Varying an antibody against a DUF305 protein

The target is a DUF305 domain-containing protein from Sphingomonadaceae.

Target sequence: MGGMGGGMQGMGQMPMMEPTAANPFPHVEMKMHMAMMHAIGADATETYVRKMIEHHRGAVEMSRLVLAGKPEGAVSRMATQSITDQNREIDALQAWLRQNGKTAQ

Starting antibody Fv, numbered sequentially along each chain: VH: QVQLVQSGAEVKKPGASVKVSCKASGYTFNYYFINWVRQATGQGLEWMGWIYPIQGYIGYAQKFQGRVTMTRNTSISTAYMELSSLRSEDTAVYYCARERYPAGVGDFAYWGQGTTVTVSS VL: QSVLTQPPSVSAAPGQKVTISCSGSSSNIGSDQVSWYQQLPGTAPKLLIYDNSKRPSGIPDRFSGSKSGTSATLGITGLQTGDEADYYCGTELGSGNLGVVFGGGTKLTVL

The predicted pose of the binder on its target:
Amino acid sequence: MGGMGGGMQGMGQMPMMEPTAANPFPHVEMKMHMAMMHAIGADATETYVRKMIEHHRGAVEMSRLVLAGKPEGAVSRMATQSITDQNREIDALQAWLRQNGKTAQ
Amino acid sequence: QVQLVQSGAEVKKPGASVKVSCKASGYTFNYYFINWVRQATGQGLEWMGWIYPIQGYIGYAQKFQGRVTMTRNTSISTAYMELSSLRSEDTAVYYCARERYPAGVGDFAYWGQGTTVTVSS
Amino acid sequence: QSVLTQPPSVSAAPGQKVTISCSGSSSNIGSDQVSWYQQLPGTAPKLLIYDNSKRPSGIPDRFSGSKSGTSATLGITGLQTGDEADYYCGTELGSGNLGVVFGGGTKLTVL
Repeated sequence: MGGMGGGMQGMGQMPMMEPTAANPFPHVEMKMHMAMMHAIGADATETYVRKMIEHHRGAVEMSRLVLAGKPEGAVSRMATQSITDQNREIDALQAWLRQNGKTAQ
Repeated sequence: QVQLVQSGAEVKKPGASVKVSCKASGYTFNYYFINWVRQATGQGLEWMGWIYPIQGYIGYAQKFQGRVTMTRNTSISTAYMELSSLRSEDTAVYYCARERYPAGVGDFAYWGQGTTVTVSS
Repeated sequence: QSVLTQPPSVSAAPGQKVTISCSGSSSNIGSDQVSWYQQLPGTAPKLLIYDNSKRPSGIPDRFSGSKSGTSATLGITGLQTGDEADYYCGTELGSGNLGVVFGGGTKLTVL
């Protein structure tokens, strides 16, 4: 948890930090948090756009991990749709950056 | 240093099976999907499937369903790909590959050196 | 079953720029992130671009990627003879089935 800050020490960090069969998500969660923290633009609007791109990447990654286990039909359909929708929203957010003369996220 | 070291070249007859190994080092094996990709001489890359070592879950390309088996031994950080009922068109270099990050997204940053499998009568 | 279409070959002189296209559909490139791979003769592929436009550490910024709609483009500027290779696009998650789909590949010749 080197880049997360000191507030997480002493709280059973090892179980939360290590993927297991029941919780494969800790590394994606940590990556998403760190990427969102560092996604900063020139103003609040650009910063929101940049942070939302990173949030959506994490959501897609979590959906991928749950689908690897072939969950029952309702969760499978929701995770599959989430991947499609979130990637399309990433494309729209990146298009906003491009249309406004900003570098991609 | 992340390394994926594959087993040596194989020569097989049609109808036989081949099992290729991929030994991982330099990272925590359980956390990352291992993908298998093959390439026939002068041809493009063809994805075969993945295994997620922590749970042993697999996903196979439909073309190989019924002929491919992917397994792992987590105690020695090794993934395996077995292809049965070999035909001459299975002659290819077989690669294992690991993703850039443990997110299962298929961006293959690390590759084994390749294992040549030749199927000839 | 590559559903991603690349030109079979492109060529340009040293120092020039080249682009390599990758055409797909709404069910792959249109709903997924795109990666690009370089394969030098006799070697394993090497990741050049991920998440449509990001470069791994060690990849020079003369390599660039972009995505628009159902198409992706790899750009290479300042061509060097060492860039002569096969180039493959790929979808990072596959067409909603967690698999990976590669394009057919493009041979770049530097003349």

All structures and effects on binding here are computed from a model's assessment of the interface, and none is measured.

Round 1 makes heavy-chain I54F, where Ile54 only grazes the target's loop residues Pro19, Thr20 and Ala21. For binding, the mutation is predicted to be highly beneficial, and the variant becomes the current lead. Phe54 rests against Pro19 and Thr20, probably because its ring reaches surface that isoleucine cannot cover. This apparently outweighs losses elsewhere, including a hydrogen bond from heavy-chain Tyr101 to the backbone of target His27.

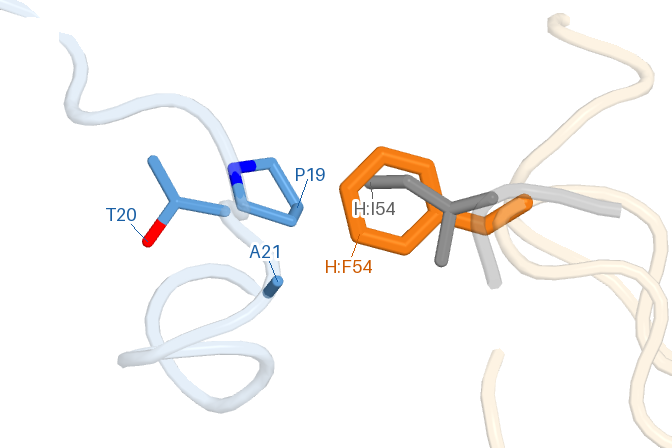
Heavy-chain I54F, with the old side chain in gray, the new one in orange, and target Pro19, Thr20 and Ala21 in blue. These views use one predicted model apiece and draw its polar contacts as dashes; the text counts only contacts that most of the models share.

Round 2 tries light-chain D32Y, replacing an aspartate that brushes target Ile83 and Asn87. Once it is made, the modelled interaction stays about as strong, so the current lead stands. Tyr32 lies against target Ile83 and Thr84, but the backbone of light-chain Gly30 loses its hydrogen bond to target Arg88. The gain and loss may cancel.

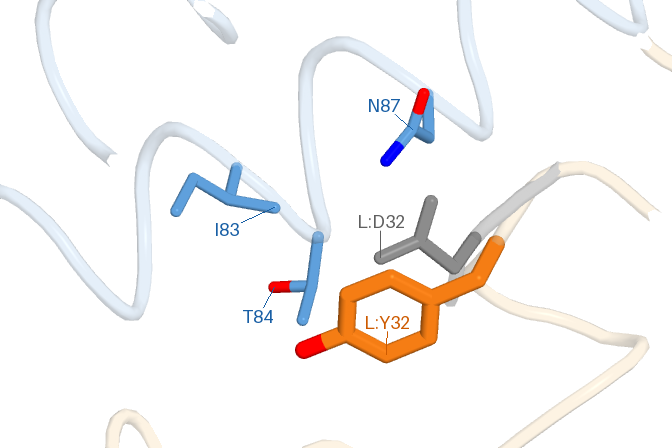
Light-chain D32Y beside target Ile83, Thr84 and Asn87.

Round 3 brings heavy-chain Y101Q, at a tyrosine that leans on target Lys31. Under this mutation, predicted binding is essentially unaffected, and it is not kept. Gln101 still touches Lys31 and hydrogen-bonds to target Glu61, suggesting that a long polar side chain can stand in for the ring.

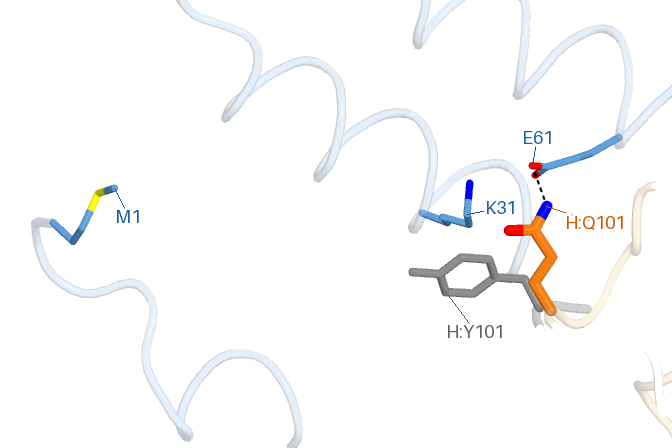
Heavy-chain Y101Q with target Lys31 and Glu61.

Round 4 combines heavy-chain F33Y/F54L. Phe33 contacts target Ala68, while Phe54 covers target Pro19 and Thr20. Relative to the current lead, computed binding deteriorates sharply, and both mutations are dropped. The new residues keep the same partners, so the contacts do not explain the loss. Leucine may cover the loop less well, or the added hydroxyl may fit poorly near Ala68, but neither change is tested alone.

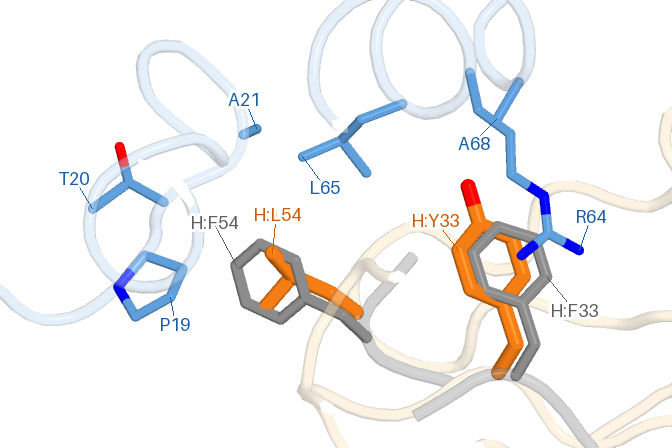
Heavy-chain F33Y/F54L with target residues including Pro19, Thr20 and Ala68.

Round 5 makes heavy-chain Q55V, where the glutamine just reaches target Ala21. The mutation is predicted to be very harmful to binding and is discarded. Val55 has no stable contact with the target. So faint a lost contact hardly explains the result, and the branched valine may instead distort the loop carrying heavy-chain Phe54.

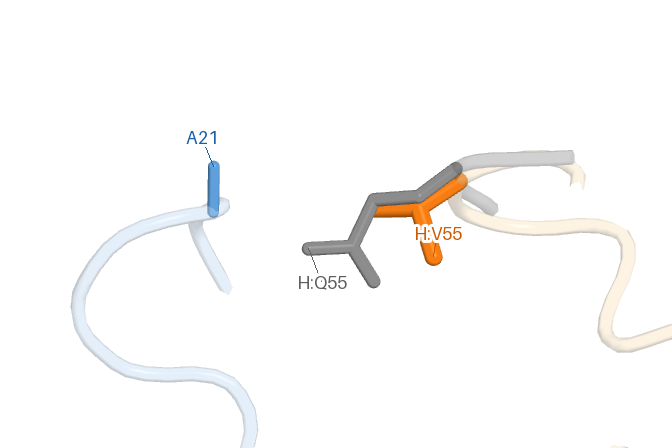
Heavy-chain Q55V near target Ala21.

Round 6 tests light-chain S31L. Ser31 sits against target Thr84 and hydrogen-bonds through its backbone to target Asn87. With leucine in place, the modelled interaction is undermined, so serine stays. The backbone bond survives, but the Thr84 contact goes, as do the bond from light-chain Gly30 to target Arg88 and a salt bridge from heavy-chain Glu99 to target Arg64. Leucine is probably too bulky here.

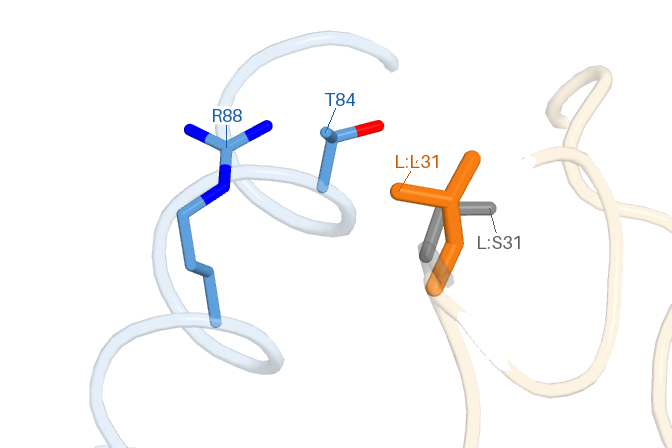
Light-chain S31L with target Thr84 and Arg88.

Round 7 pairs heavy-chain Y57T with light-chain S31T. Tyr57 lies across target Ala68 and Gly69, and Ser31 meets target Thr84 and Asn87. Under these mutations, predicted binding is much worse, and neither is kept. Thr57 touches Ala68 and hydrogen-bonds to its backbone but loses Gly69, while Thr31 retains serine's contacts. The links to target Arg64 and Arg88 lost in round 6 break again. A flat ring may suit the small Ala68 and Gly69 better, though either mutation could be responsible.

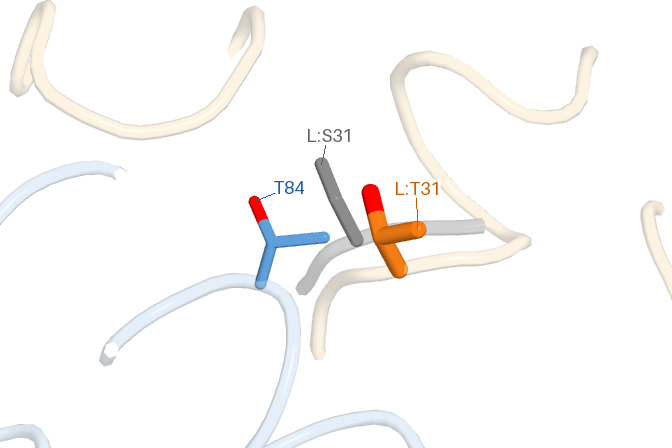
Light-chain S31T beside target Thr84.

Round 8 makes heavy-chain Y32D/Y101F. Tyr32 has no lasting target contact, and Tyr101 rests on target Lys31. Compared with the current lead, computed binding deteriorates, and the pair is set aside. Asp32 also stays clear of the target and Phe101 still meets Lys31, so the contacts offer no explanation. The new charge might unsettle its loop, or the lost hydroxyl at 101 might matter.

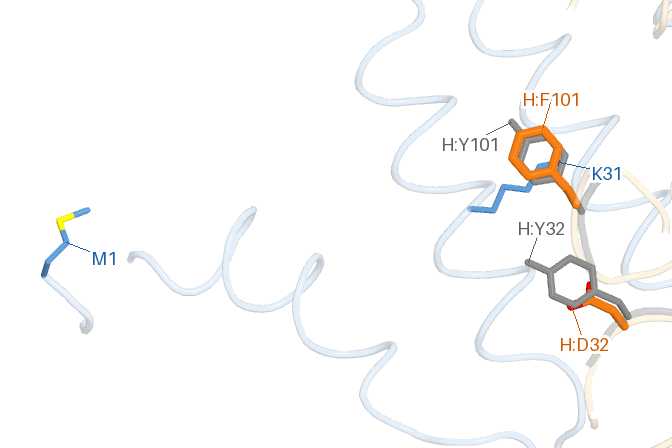
Heavy-chain Y32D/Y101F with target Met1 and Lys31.

Round 9 tries heavy-chain Y31H. Tyr31 hydrogen-bonds to target Glu18 and nestles against target Pro19 and His27. For binding, the change is predicted to be severely harmful, and tyrosine stays. His31 keeps Pro19 and His27 but loses the bond to Glu18, plausibly because it is too short to reach.

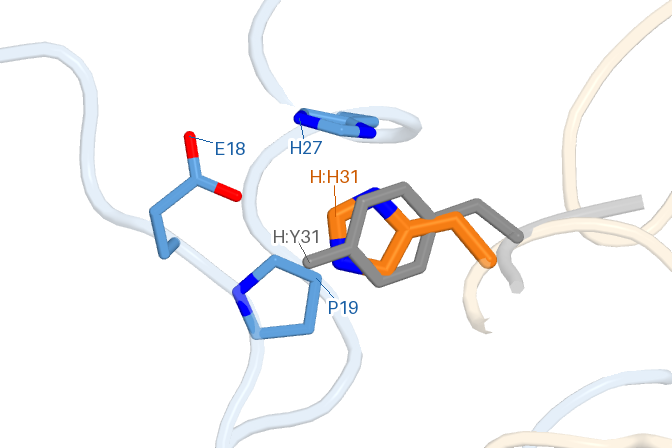
Heavy-chain Y31H with target Glu18, Pro19 and His27.

Round 10 replaces the same tyrosine, with the same partners, through heavy-chain Y31S. Once it is made, the modelled interaction is weakened, and the current lead holds. Ser31 only skims target His27. Both replacements lack tyrosine's reach, which may be why both suffer, but the contacts do not explain why serine costs less than histidine.

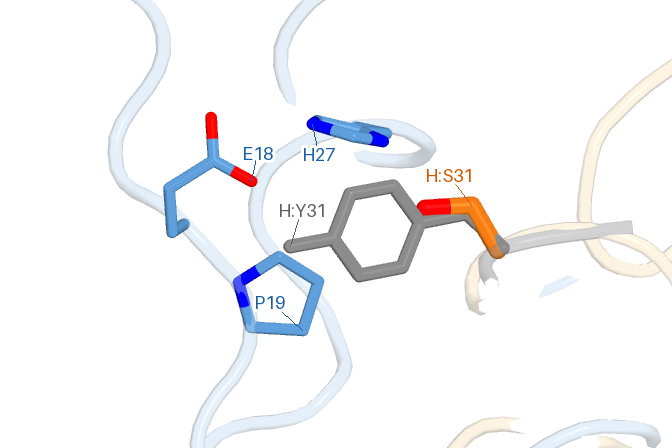
Heavy-chain Y31S with target Glu18, Pro19 and His27.

Round 11 tests heavy-chain G104A, at a glycine whose backbone hydrogen-bonds to target Arg64. Under this mutation, predicted binding is better, and the variant becomes the current lead. Ala104 itself only grazes Arg64, which trades its salt bridge with heavy-chain Glu99 for one with light-chain Asp32. These contacts show no obvious net gain, so alanine may help by making the loop less flexible.

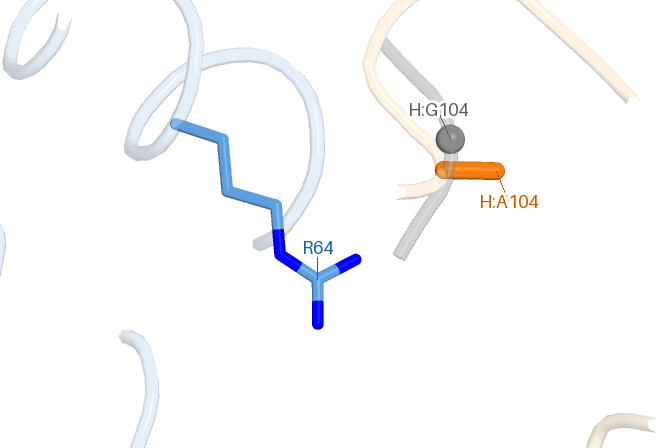
Heavy-chain G104A beside target Arg64.

Round 12 joins heavy-chain V105L with light-chain D32N. Val105 touches target Arg64, and Asp32 forms a salt bridge with it. Relative to the current lead, computed binding improves, and both mutations are carried forward. Leu105 stays against Arg64, while Asn32 gives up the bridge and brushes target Ile83 and Asn87. The backbone of heavy-chain Ala104 now hydrogen-bonds to Arg64, and target Arg88 swaps its bond with light-chain Gly30 for one with light-chain Ser31. The loops may settle better around these arginines, but neither mutation can be credited alone.

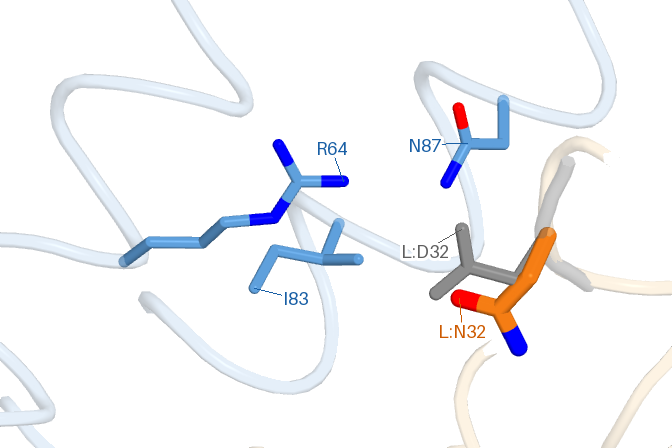
Light-chain D32N with target Arg64, Ile83 and Asn87.

Round 13 makes light-chain S26D, at a serine in marginal contact with target Arg88. For binding, it is predicted to be inconsequential, and it is not kept. Asp26 remains at the fringe of Arg88 without forming a salt bridge, probably too loosely placed for the opposite charges to help.

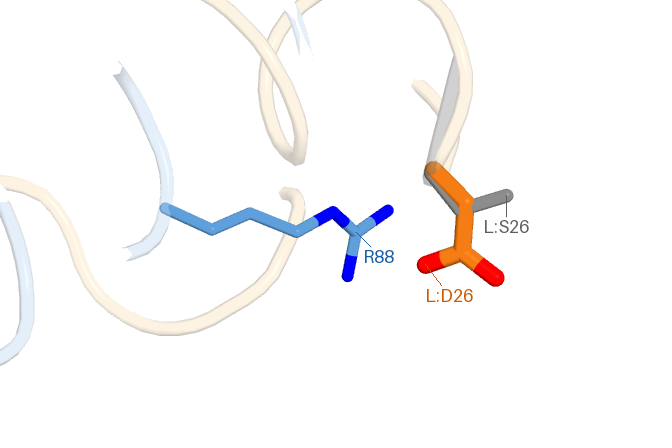
Light-chain S26D near target Arg88.

Round 14 combines heavy-chain Y31F/Y101P. In the current lead, Tyr31 touches target Pro19 and His27 but no longer bonds to Glu18, while Tyr101 contacts target Lys31 and hydrogen-bonds to Glu61. Once both are replaced, the modelled interaction is undermined, and the pair is dropped. Phe31 keeps its partners, but Pro101 loses Glu61, and the bond from heavy-chain Ala104 to target Arg64 disappears. Proline may reshape that loop, although its effect is not isolated.

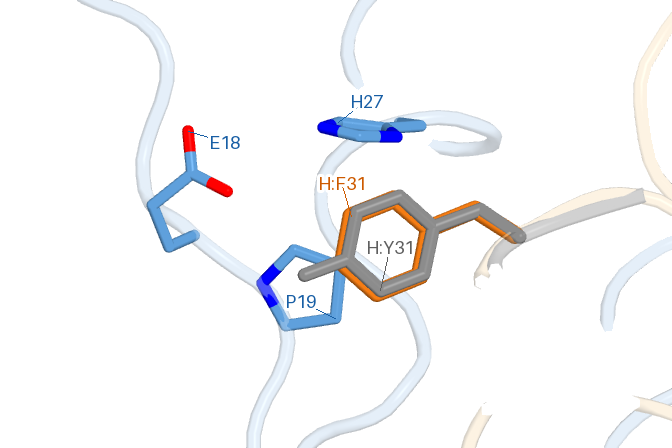
Heavy-chain Y31F with target Glu18, Pro19 and His27.

Round 15 tries heavy-chain Y52F, where the tyrosine lies against target Leu65. Relative to the current lead, predicted binding deteriorates, so tyrosine stays. Phe52 still meets Leu65, leaving the loss unexplained by the contacts. The hydroxyl may help organize the antibody's own loops.

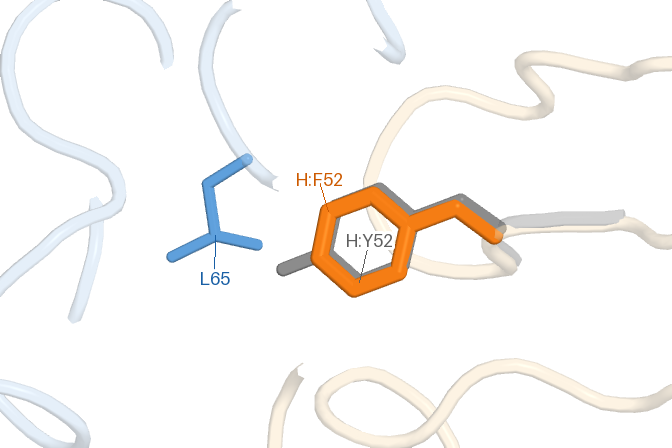
Heavy-chain Y52F beside target Leu65.

The best design overall comes from round 12 and carries heavy-chain I54F/G104A/V105L with light-chain D32N. Its interface is modelled with confidence, and it is predicted to bind far better than the start.

Its sequence: VH: QVQLVQSGAEVKKPGASVKVSCKASGYTFNYYFINWVRQATGQGLEWMGWIYPFQGYIGYAQKFQGRVTMTRNTSISTAYMELSSLRSEDTAVYYCARERYPAALGDFAYWGQGTTVTVSS VL: QSVLTQPPSVSAAPGQKVTISCSGSSSNIGSNQVSWYQQLPGTAPKLLIYDNSKRPSGIPDRFSGSKSGTSATLGITGLQTGDEADYYCGTELGSGNLGVVFGGGTKLTVL

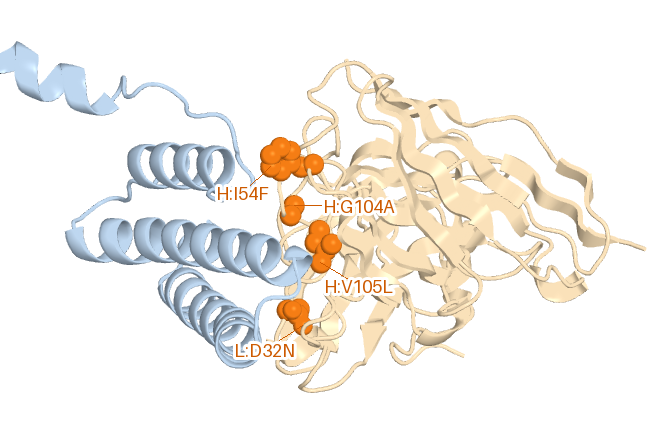
The final complex, with the target in pale blue, the antibody in pale orange, and side chains that differ from the start as orange spheres.

Against this target, the predictions favor aromatic heavy-chain residues: Phe54 on target Pro19 and Thr20, Tyr31 on target Pro19 and His27, and Tyr52 on target Leu65. Heavy-chain Phe33 and Tyr57 around target Ala68 also seem worth keeping, though that evidence comes from paired mutations. Near target Arg64, the predictions prefer alanine to glycine at heavy-chain 104, and favor heavy-chain Leu105 together with light-chain Asn32. Heavy-chain 101 accepts tyrosine or glutamine, both able to hydrogen-bond to target Glu61, while light-chain 31 does best with a small serine. Salt bridges from light-chain Asp51 to target Arg57, light-chain Lys67 to target Asp91 and light-chain Glu92 to target Arg64 also feature in the model, but these positions are never varied.

The predictions argue against shrinking the rings that meet the target's Pro19 loop, removing the hydroxyl at heavy-chain 52, putting valine at heavy-chain 55 or adding bulk at light-chain 31.